Q: A tyrosine sits on a strand of this site on transaldolase from Pseudomonadota, offering a binder both an aromatic ring and a hydroxyl. A nanobody is modelled against the surface around it.

The target: MTLGTAVYSASQGLLAALAGAKYVAPYVNRVDAQGGDGIRMVQELQTLLEHHAPDSMVLAASFKTPRQALDCLLAGCQAITLPLDVAQQMLNTPAVESAIEEV

The starting nanobody: EVQLVESGGGVVQPGGSLRLSCAASGFPFSLNPMSWVRQAPGKGPEWVSSISGITGKTLYADSVKGRFTISRDNSKNTLYLQMNSLRPEDTALYYCARDVLEDDKVYFEVSSQGTLVTVSS

This is the structural model for those sequences.
């Protein structure tokens, strides 16, 4: 059983899930960098899996910026994997840094 | 630094119940998918269950489906595993894991020795 795999289209992701992948990881930044719409890929894939492979989970991945991660969250993605550096960038706004330092 | 500390293990009879807890720190817990992984004596690691941070969607291995319930409390940075109808084959070290994607594969990042669950009469 393959636990998880990266994919670059919603149809590729559906096929991976039907082949047994529990996590299907659409690579948002890589799709965007090639002129596609990574966020839409995530939305389409989530819908496909809900209908046809409900025992698999979308794990949105491949983020270069906090903005991409935020857009994915705003779109309602099931799960997201954040590289530690992107997560730290999201926490390092002036207001967040001040709150952390006061603790 | 990612820290994951499990607790709640113990010795129970077959058919009994246990609730495992995992205290997490060092990463944005509420966003990160989390898993339980177990390792029985003399065996390799076995994935048990996963839960999304965002929607709370859960996944279970067939061997535990219907008996185990994974949950999380994002306000306490805590992951749980409710284990019911325990069987001797559930005996294992149970690890809390942060699910990460590297080299196009999902890996389980653990940072402690786990908590031992022993099911025996």
């Amino acid at each position: 059983m393959t636990l998880g795999t990266a994919v670059y289209s919603a149809s590729q992701g559906l096929l991976a899930a039907l082949a047994g992948a529990k996590y299907v990881a659409p690579y948002v930044n890589r799709v965007d960098a090639q002129g596609g719409d990574g966020i839409r890929m995530v939305q389409e894939l989530q819908t496909l899996l809900e209908h046809h492979a409900p025992d698999s989970m979308v794990l949105a991945a491949s983020f270069k910026t906090p903005r991409q991660a935020l857009d994915c969250l705003l779109a309602g993605c099931q799960a997201i994997t954040l590289p530690l550096d992107v997560a730290q960038q999201m926490l390092n706004t002036p207001a967040v840094e001040s709150a952390i330092e006061e603790v | 630094e990612v820290q994951l500390v499990e607790s709640g293990g113990g010795v129970v009879q077959p058919g009994g119940s246990l609730r495992l807890s995992c205290a997490a720190s060092g990463f944005p817990f509420s966003l990160n998918p989390m898993s339980w992984v177990r390792q029985a004596p003399g065996k390799g690691p076995e994935w048990v269950s996963s839960i999304s941070g965002i929607t709370g969607k859960t996944l279970y291995a067939d061997s535990v489906k219907g008996r185990f319930t994974i949950s999380r409390d994002n306000s306490k940075n805590t992951l749980y595993l409710q284990m019911n109808s325990l069987r001797p084959e559930d005996t294992a070290l149970y690890y809390c894991a942060r699910d990460v994607l590297e080299d196009d594969k999902v890996y389980f990042e653990v940072s402690s020795q786990g908590t031992l669950v022993t099911v025996s009469s």

How should I read the comparisons between its variants?

A: All structures and outcomes here are computed predictions, untested by experiment. Each trial mutates the current lead, the best-ranked design so far. Numbering is sequential along each chain and follows no antibody scheme.

Q: Suppose the starting nanobody acquires Leu31Arg/Val106Ile. Which way would binding move?

A: Downward, the predictions say, so the start remains the lead. Leu31 in CDR1 rests against target Leu82, and Val106 in CDR3 against target Gly4 and Tyr23. The variant cannot be placed reliably, and the effects of its mutations cannot be separated.

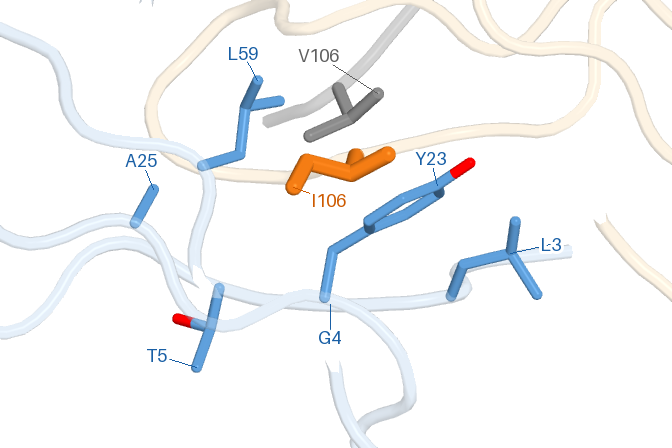
Val106Ile, with the old side chain gray, the new one orange and target residues, including Gly4 and Tyr23, blue. Throughout, dashed lines are the polar contacts of just the one model drawn; a bond that most other predictions lack is treated as absent in the text.

Q: Is Leu59Thr expected to enhance or reduce affinity?

A: It is expected to enhance it, and is carried forward. Just past the CDR2 loop, leucine touches target Lys22, Asp55, Ser56 and Met57, while threonine touches only Asp55. Elsewhere, binder Val106 gains a backbone hydrogen bond with target Leu3, and binder Phe108 reaches target Met1. A smaller, polar residue may suit this largely polar patch and let CDR3 settle.

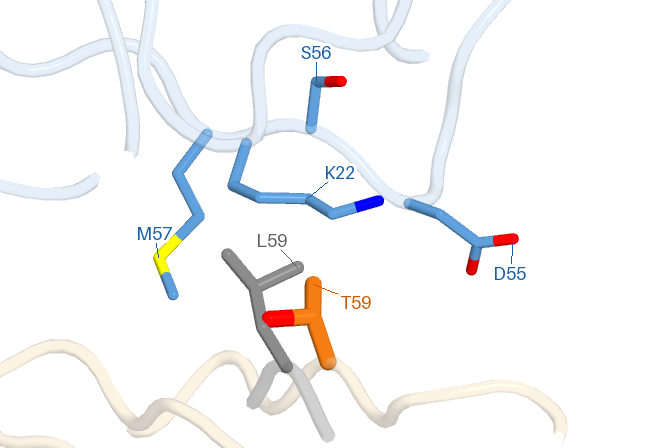
Leu59Thr beside target Lys22, Asp55, Ser56 and Met57.

Q: Does Pro33Ala weaken or strengthen binding?

A: It greatly weakens predicted binding. In the current lead, this CDR1 proline lies against target Tyr23, whereas the alanine variant has no dependable pose. The proline ring plausibly supplies both packing surface and loop rigidity.

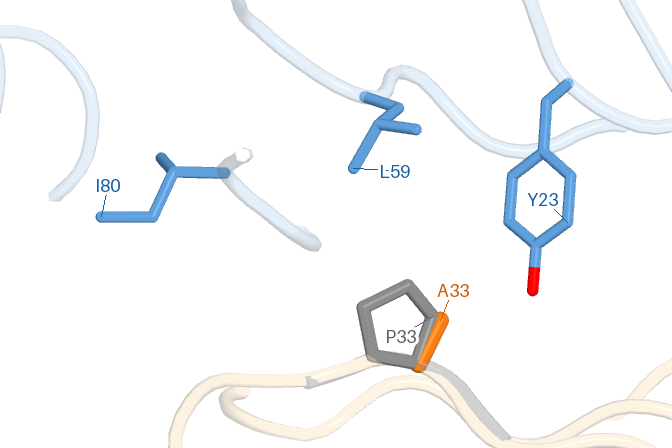
Pro33Ala overlaid on the earlier design's pose, near target Tyr23, Leu59 and Ile80.

Q: If the current lead takes on Ile54Leu/Glu102Pro, where does binding go?

A: Sharply downward, by prediction. Ile54 in CDR2 touches target Leu73, while Glu102 in CDR3 has no stable partner. Proline could distort CDR3 by restricting its backbone, but the variant's placement is uncertain and this trial isolates neither mutation.

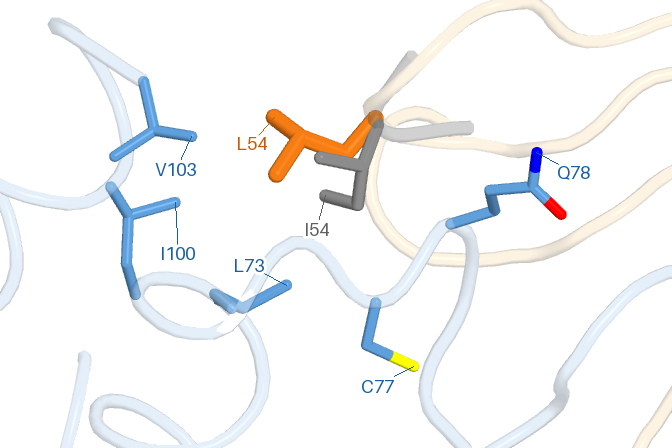
Ile54Leu overlaid on the earlier design's pose, near target Leu73, Cys77 and Gln78.

Q: Should Phe108Val raise or lower affinity?

A: It is predicted to raise it, and joins Thr59 in the current lead. Late in CDR3, valine keeps the ring's contacts with target Met1 and Leu3 and adds a backbone hydrogen bond with Met1. Binder Val37 now touches that methionine too. The smaller side chain may let the main chains draw closer.

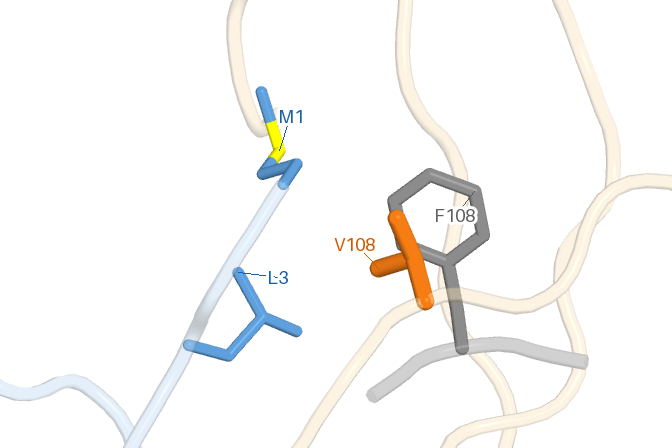
Phe108Val with target Met1 and Leu3.

Q: Is binding weaker or stronger with Val106Gln?

A: Much weaker, as modelled. Val106 pairs its backbone with target Leu3 and Gly4 and nestles against them and Tyr23. With glutamine, no convincing arrangement emerges. A longer, polar side chain probably fits poorly in this close, mostly nonpolar space.

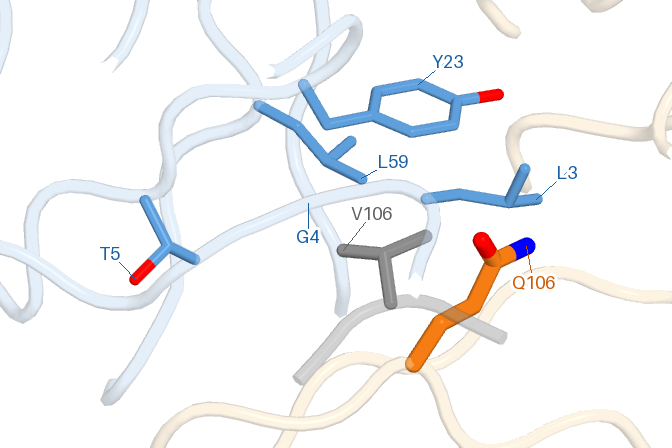
Val106Gln among target Leu3, Gly4, Tyr23 and Leu59.

Q: Which direction would Thr59Leu/Val106Asp push binding?

A: Far downward, according to the predictions, with no reliable pose. Binder position 59, beside target Asp55, reverts to the less favored leucine, while aspartate brings a charge to where valine meets target Leu3, Gly4 and Tyr23. Burying a charge is usually costly, though both mutations may contribute.

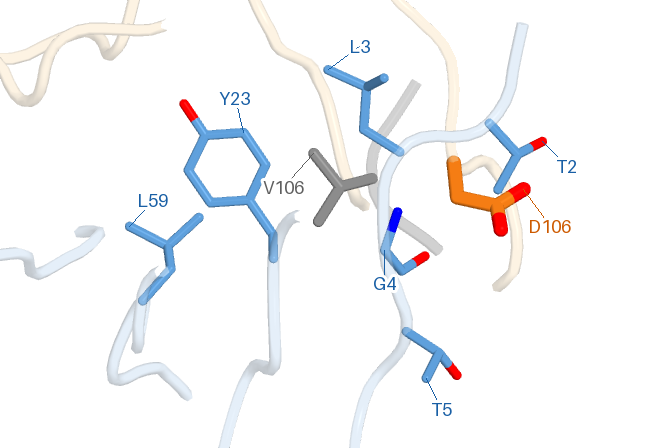
Val106Asp overlaid on the earlier design's pose, near target Leu3, Gly4 and Tyr23.

Q: Would Thr55Gln enhance affinity or reduce it?

A: Neither is expected, so threonine stays. In CDR2, Thr55 touches target Gln78 and hydrogen-bonds to its backbone. Glutamine bonds instead to the backbone of target Gly76 and Cys77, lying against Cys77 and Gln78. It looks like an even exchange along the same loop.

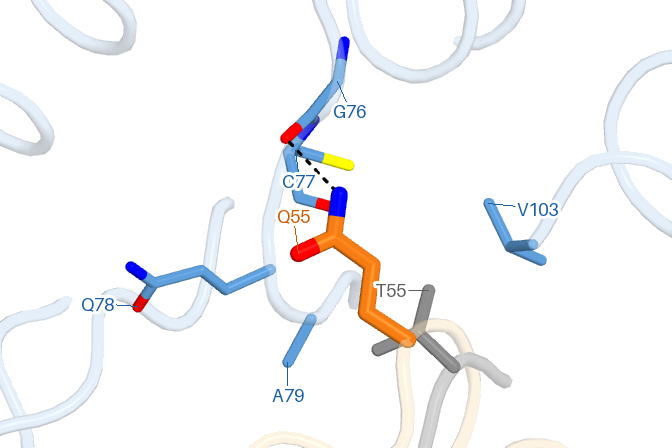
Thr55Gln alongside target Gly76, Cys77 and Gln78.

Q: Does Val106Ser loosen or tighten binding?

A: It is predicted to loosen it greatly. Valine's packing on target Leu3, Gly4 and Tyr23 gives way to an uncertain pose. Serine is small, so crowding is an unlikely cause. Lost hydrophobic surface and a weaker preference for strand geometry are more plausible.

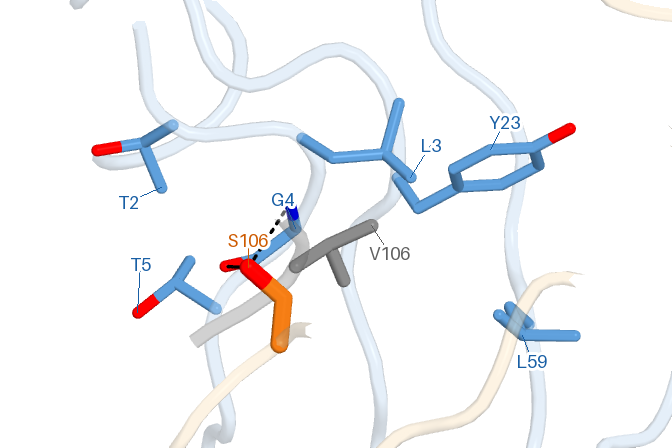
Val106Ser with target Leu3, Gly4, Thr5 and Tyr23.

Q: Imagine the current lead with Ser52Val. Where would binding move?

A: Probably nowhere; the prediction stays flat and serine is kept. This CDR2 serine touches target Ala79, and valine also reaches Met57 and Gln78. Binder Thr59 trades packing on target Asp55 for a hydrogen bond to its backbone. The added contact brings no evident benefit.

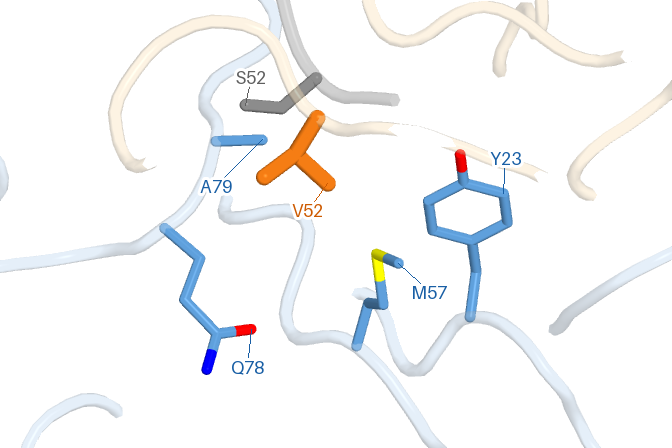
Ser52Val facing target Met57, Gln78 and Ala79.

Q: Is Asp99Trp likely to be affinity-enhancing or affinity-reducing?

A: It is expected to be strongly reducing. At the start of CDR3, Asp99 touches and hydrogen-bonds to target Tyr23, the site's strand tyrosine. The tryptophan variant finds no trustworthy placement, perhaps because a bulky ring replaces a compact hydrogen-bond acceptor.

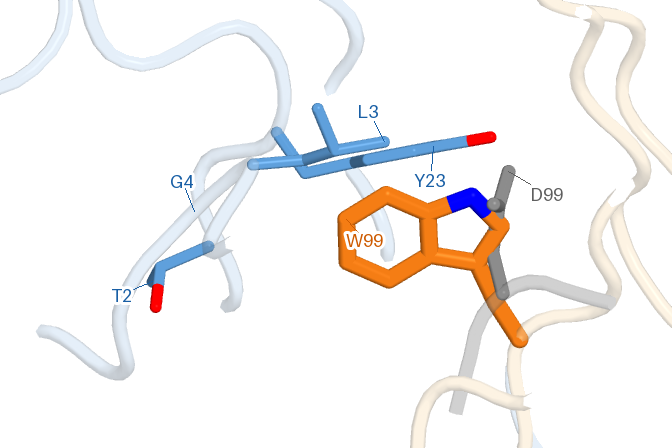
Asp99Trp overlaid on the earlier design's pose, near target Leu3, Gly4 and Tyr23.

Q: Does Val106His strengthen or weaken binding?

A: It weakens modelled binding severely. Valine's backbone pairing with target Leu3 and Gly4 can no longer be traced with confidence. Histidine has the same backbone groups, so the likely trouble is its broad, polar ring beside target Tyr23.

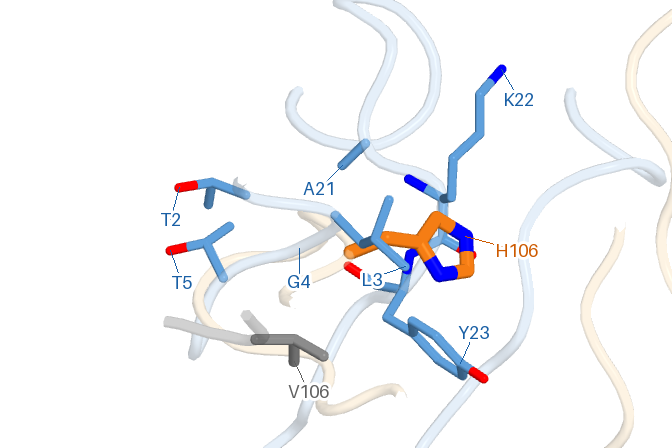
Val106His overlaid on the earlier design's pose, near target Leu3, Gly4, Lys22 and Tyr23.

Q: Were the current lead to gain Tyr107Phe, how would binding shift?

A: Downward, in the predictions. This CDR3 tyrosine only grazes target Met1 and Thr2, and phenylalanine brushes those and Leu3. Elsewhere, binder Pro33 loses contact with target Tyr23. Removing the polar hydroxyl may matter, but such faint local contacts do not explain the decline.

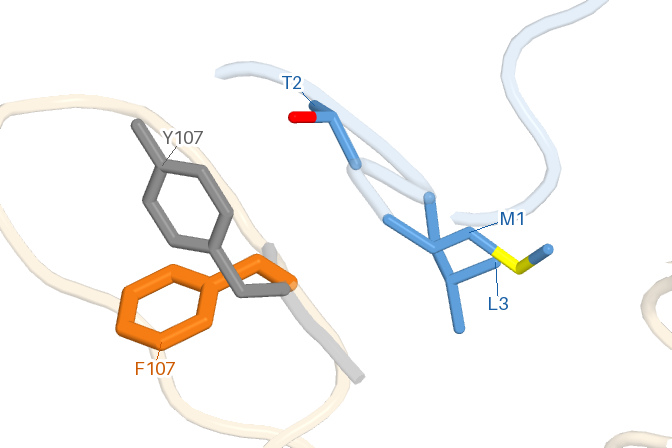
Tyr107Phe near target Met1, Thr2 and Leu3.

Q: Is Tyr107Asp expected to increase or decrease affinity?

A: It is expected to do neither, so tyrosine stays. Aspartate turns the glancing contact into packing and a hydrogen bond with target Thr2. The cost of drawing a charged group away from water may offset that bond.

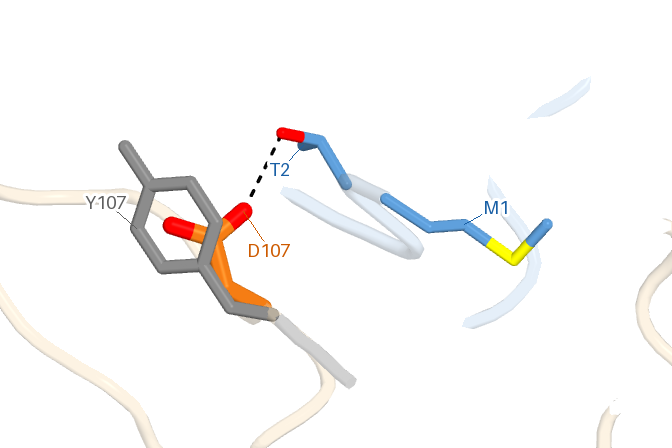
Tyr107Asp next to target Met1 and Thr2.

Q: Does Asp104Tyr/Tyr107Arg weaken or strengthen binding?

A: Neither; predicted binding is steady and the current lead stands. In CDR3, Asp104 hydrogen-bonds with target Thr5, Ala6 and Tyr27 and forms a salt bridge with Arg30. Tyrosine keeps the backbone pairing and packing with Ala6 and leans on Tyr27, but loses the other links. Binder Arg107 adds a hydrogen bond to target Thr2. Gains and losses may cancel.

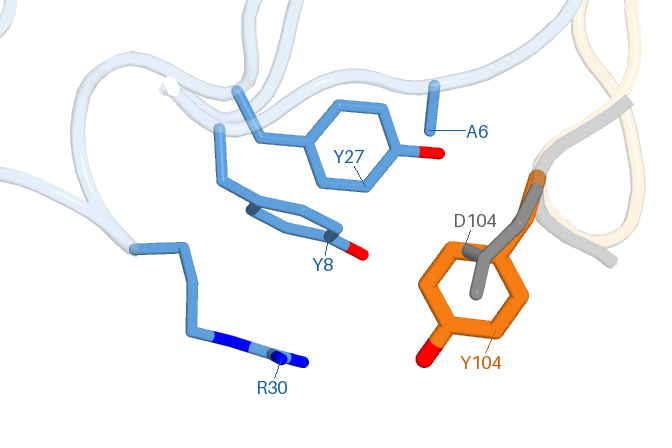
Asp104Tyr among target Ala6, Tyr8, Tyr27 and Arg30.

Q: With Thr55Gly/Val106Leu, which way would binding head?

A: Steeply downward, as computed, leaving the pose unresolved. Glycine removes the side chain that meets target Gln78. Leucine is hydrophobic, but longer than valine and branched differently, so it may fit badly against target Leu3, Gly4 and Tyr23. Either mutation could be responsible.

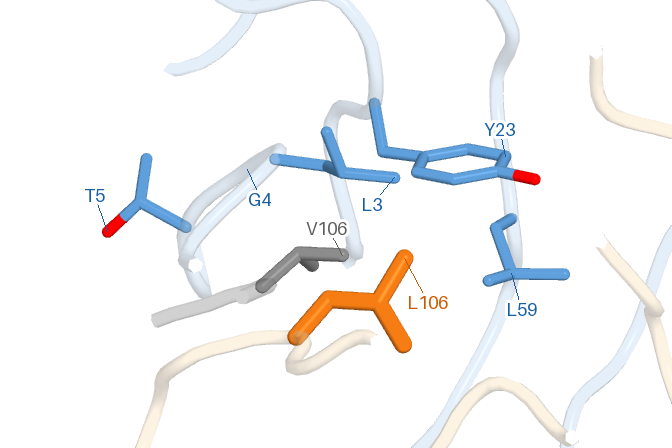
Val106Leu beside target Leu3, Gly4, Tyr23 and Leu59.

Q: Should Ser52Ile enhance or reduce affinity?

A: It is expected to reduce it. Like valine, isoleucine extends serine's contact with target Ala79 to Met57 and Gln78, and binder Thr59 switches from packing on target Asp55 to bonding with its backbone. Binder Trp47 also gains contact with target Met1. Since valine is tolerated, the extra carbon may exceed the available room, though the contacts do not show this.

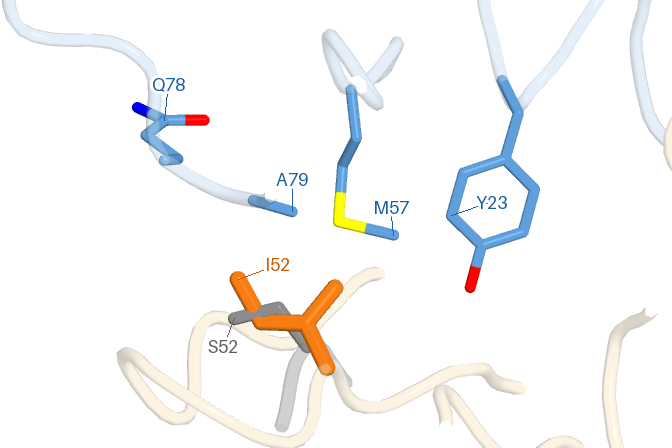
Ser52Ile with target Tyr23, Met57, Gln78 and Ala79.

Q: Is binding weakened or strengthened by Pro28Leu/Ile54Leu?

A: Strengthened, the predictions say, and both mutations are kept. Where Ile54 touches target Ile80, leucine spreads across Leu73, Cys77, Gln78, Ala79 and Ile80, although binder Thr55 loses its hydrogen bond to Gln78. In CDR1, Pro28 has no lasting contact and leucine just skims target Ala87. The broader packing suggests Leu54 contributes more, but neither mutation is tried alone. It also points to Glu102Pro as the likelier problem in the earlier pairing.

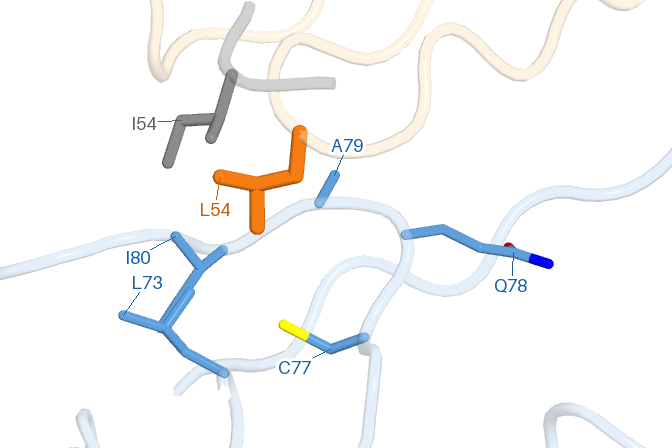
Ile54Leu against target Leu73, Cys77, Gln78, Ala79 and Ile80.

Q: Which design ranks highest overall?

A: The one carrying Pro28Leu/Ile54Leu/Leu59Thr/Phe108Val. It ranks far above the start, and its interface is predicted with moderate confidence.

Its sequence: EVQLVESGGGVVQPGGSLRLSCAASGFLFSLNPMSWVRQAPGKGPEWVSSISGLTGKTTYADSVKGRFTISRDNSKNTLYLQMNSLRPEDTALYYCARDVLEDDKVYVEVSSQGTLVTVSS

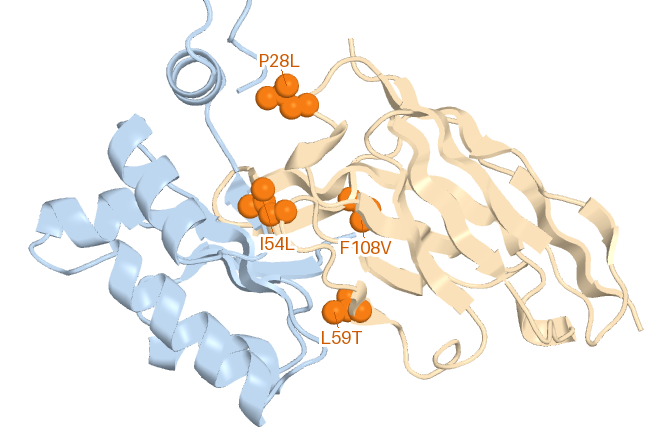
The whole final complex, with the target pale blue, the binder pale orange and the side chains of Pro28Leu/Ile54Leu/Leu59Thr/Phe108Val as orange spheres.

Q: What does this target want from a binder?

A: The predictions favor a CDR3 that pairs backbone to backbone with the target's first residues: binder Asp104 with Ala6, Val106 with Leu3 and Gly4, and Val108 with Met1. Compact, hydrophobic valine is preferred at both 106 and 108. Around target Tyr23, they favor binder Pro33 for packing and Asp99 for hydrogen bonding.

In and beside CDR2, they favor a small residue at 52, threonine over leucine at 59, and a hydrophobic side chain at 54 facing target Leu73 and Ile80, with leucine ranking best there when accompanied by binder Leu28. Binder positions 55 and 107 accept some polar alternatives without gain, as does 104 in a paired mutation.

The predictions argue against polar replacements at 106, alanine at 33, tryptophan at 99, isoleucine at 52 and phenylalanine at 107. Proline at 102 and larger aliphatic residues at 106 are suspect too, though seen only alongside other mutations. Extra contact alone does not reliably improve predicted binding; side chains that fit and leave the backbones free to pair appear to matter more.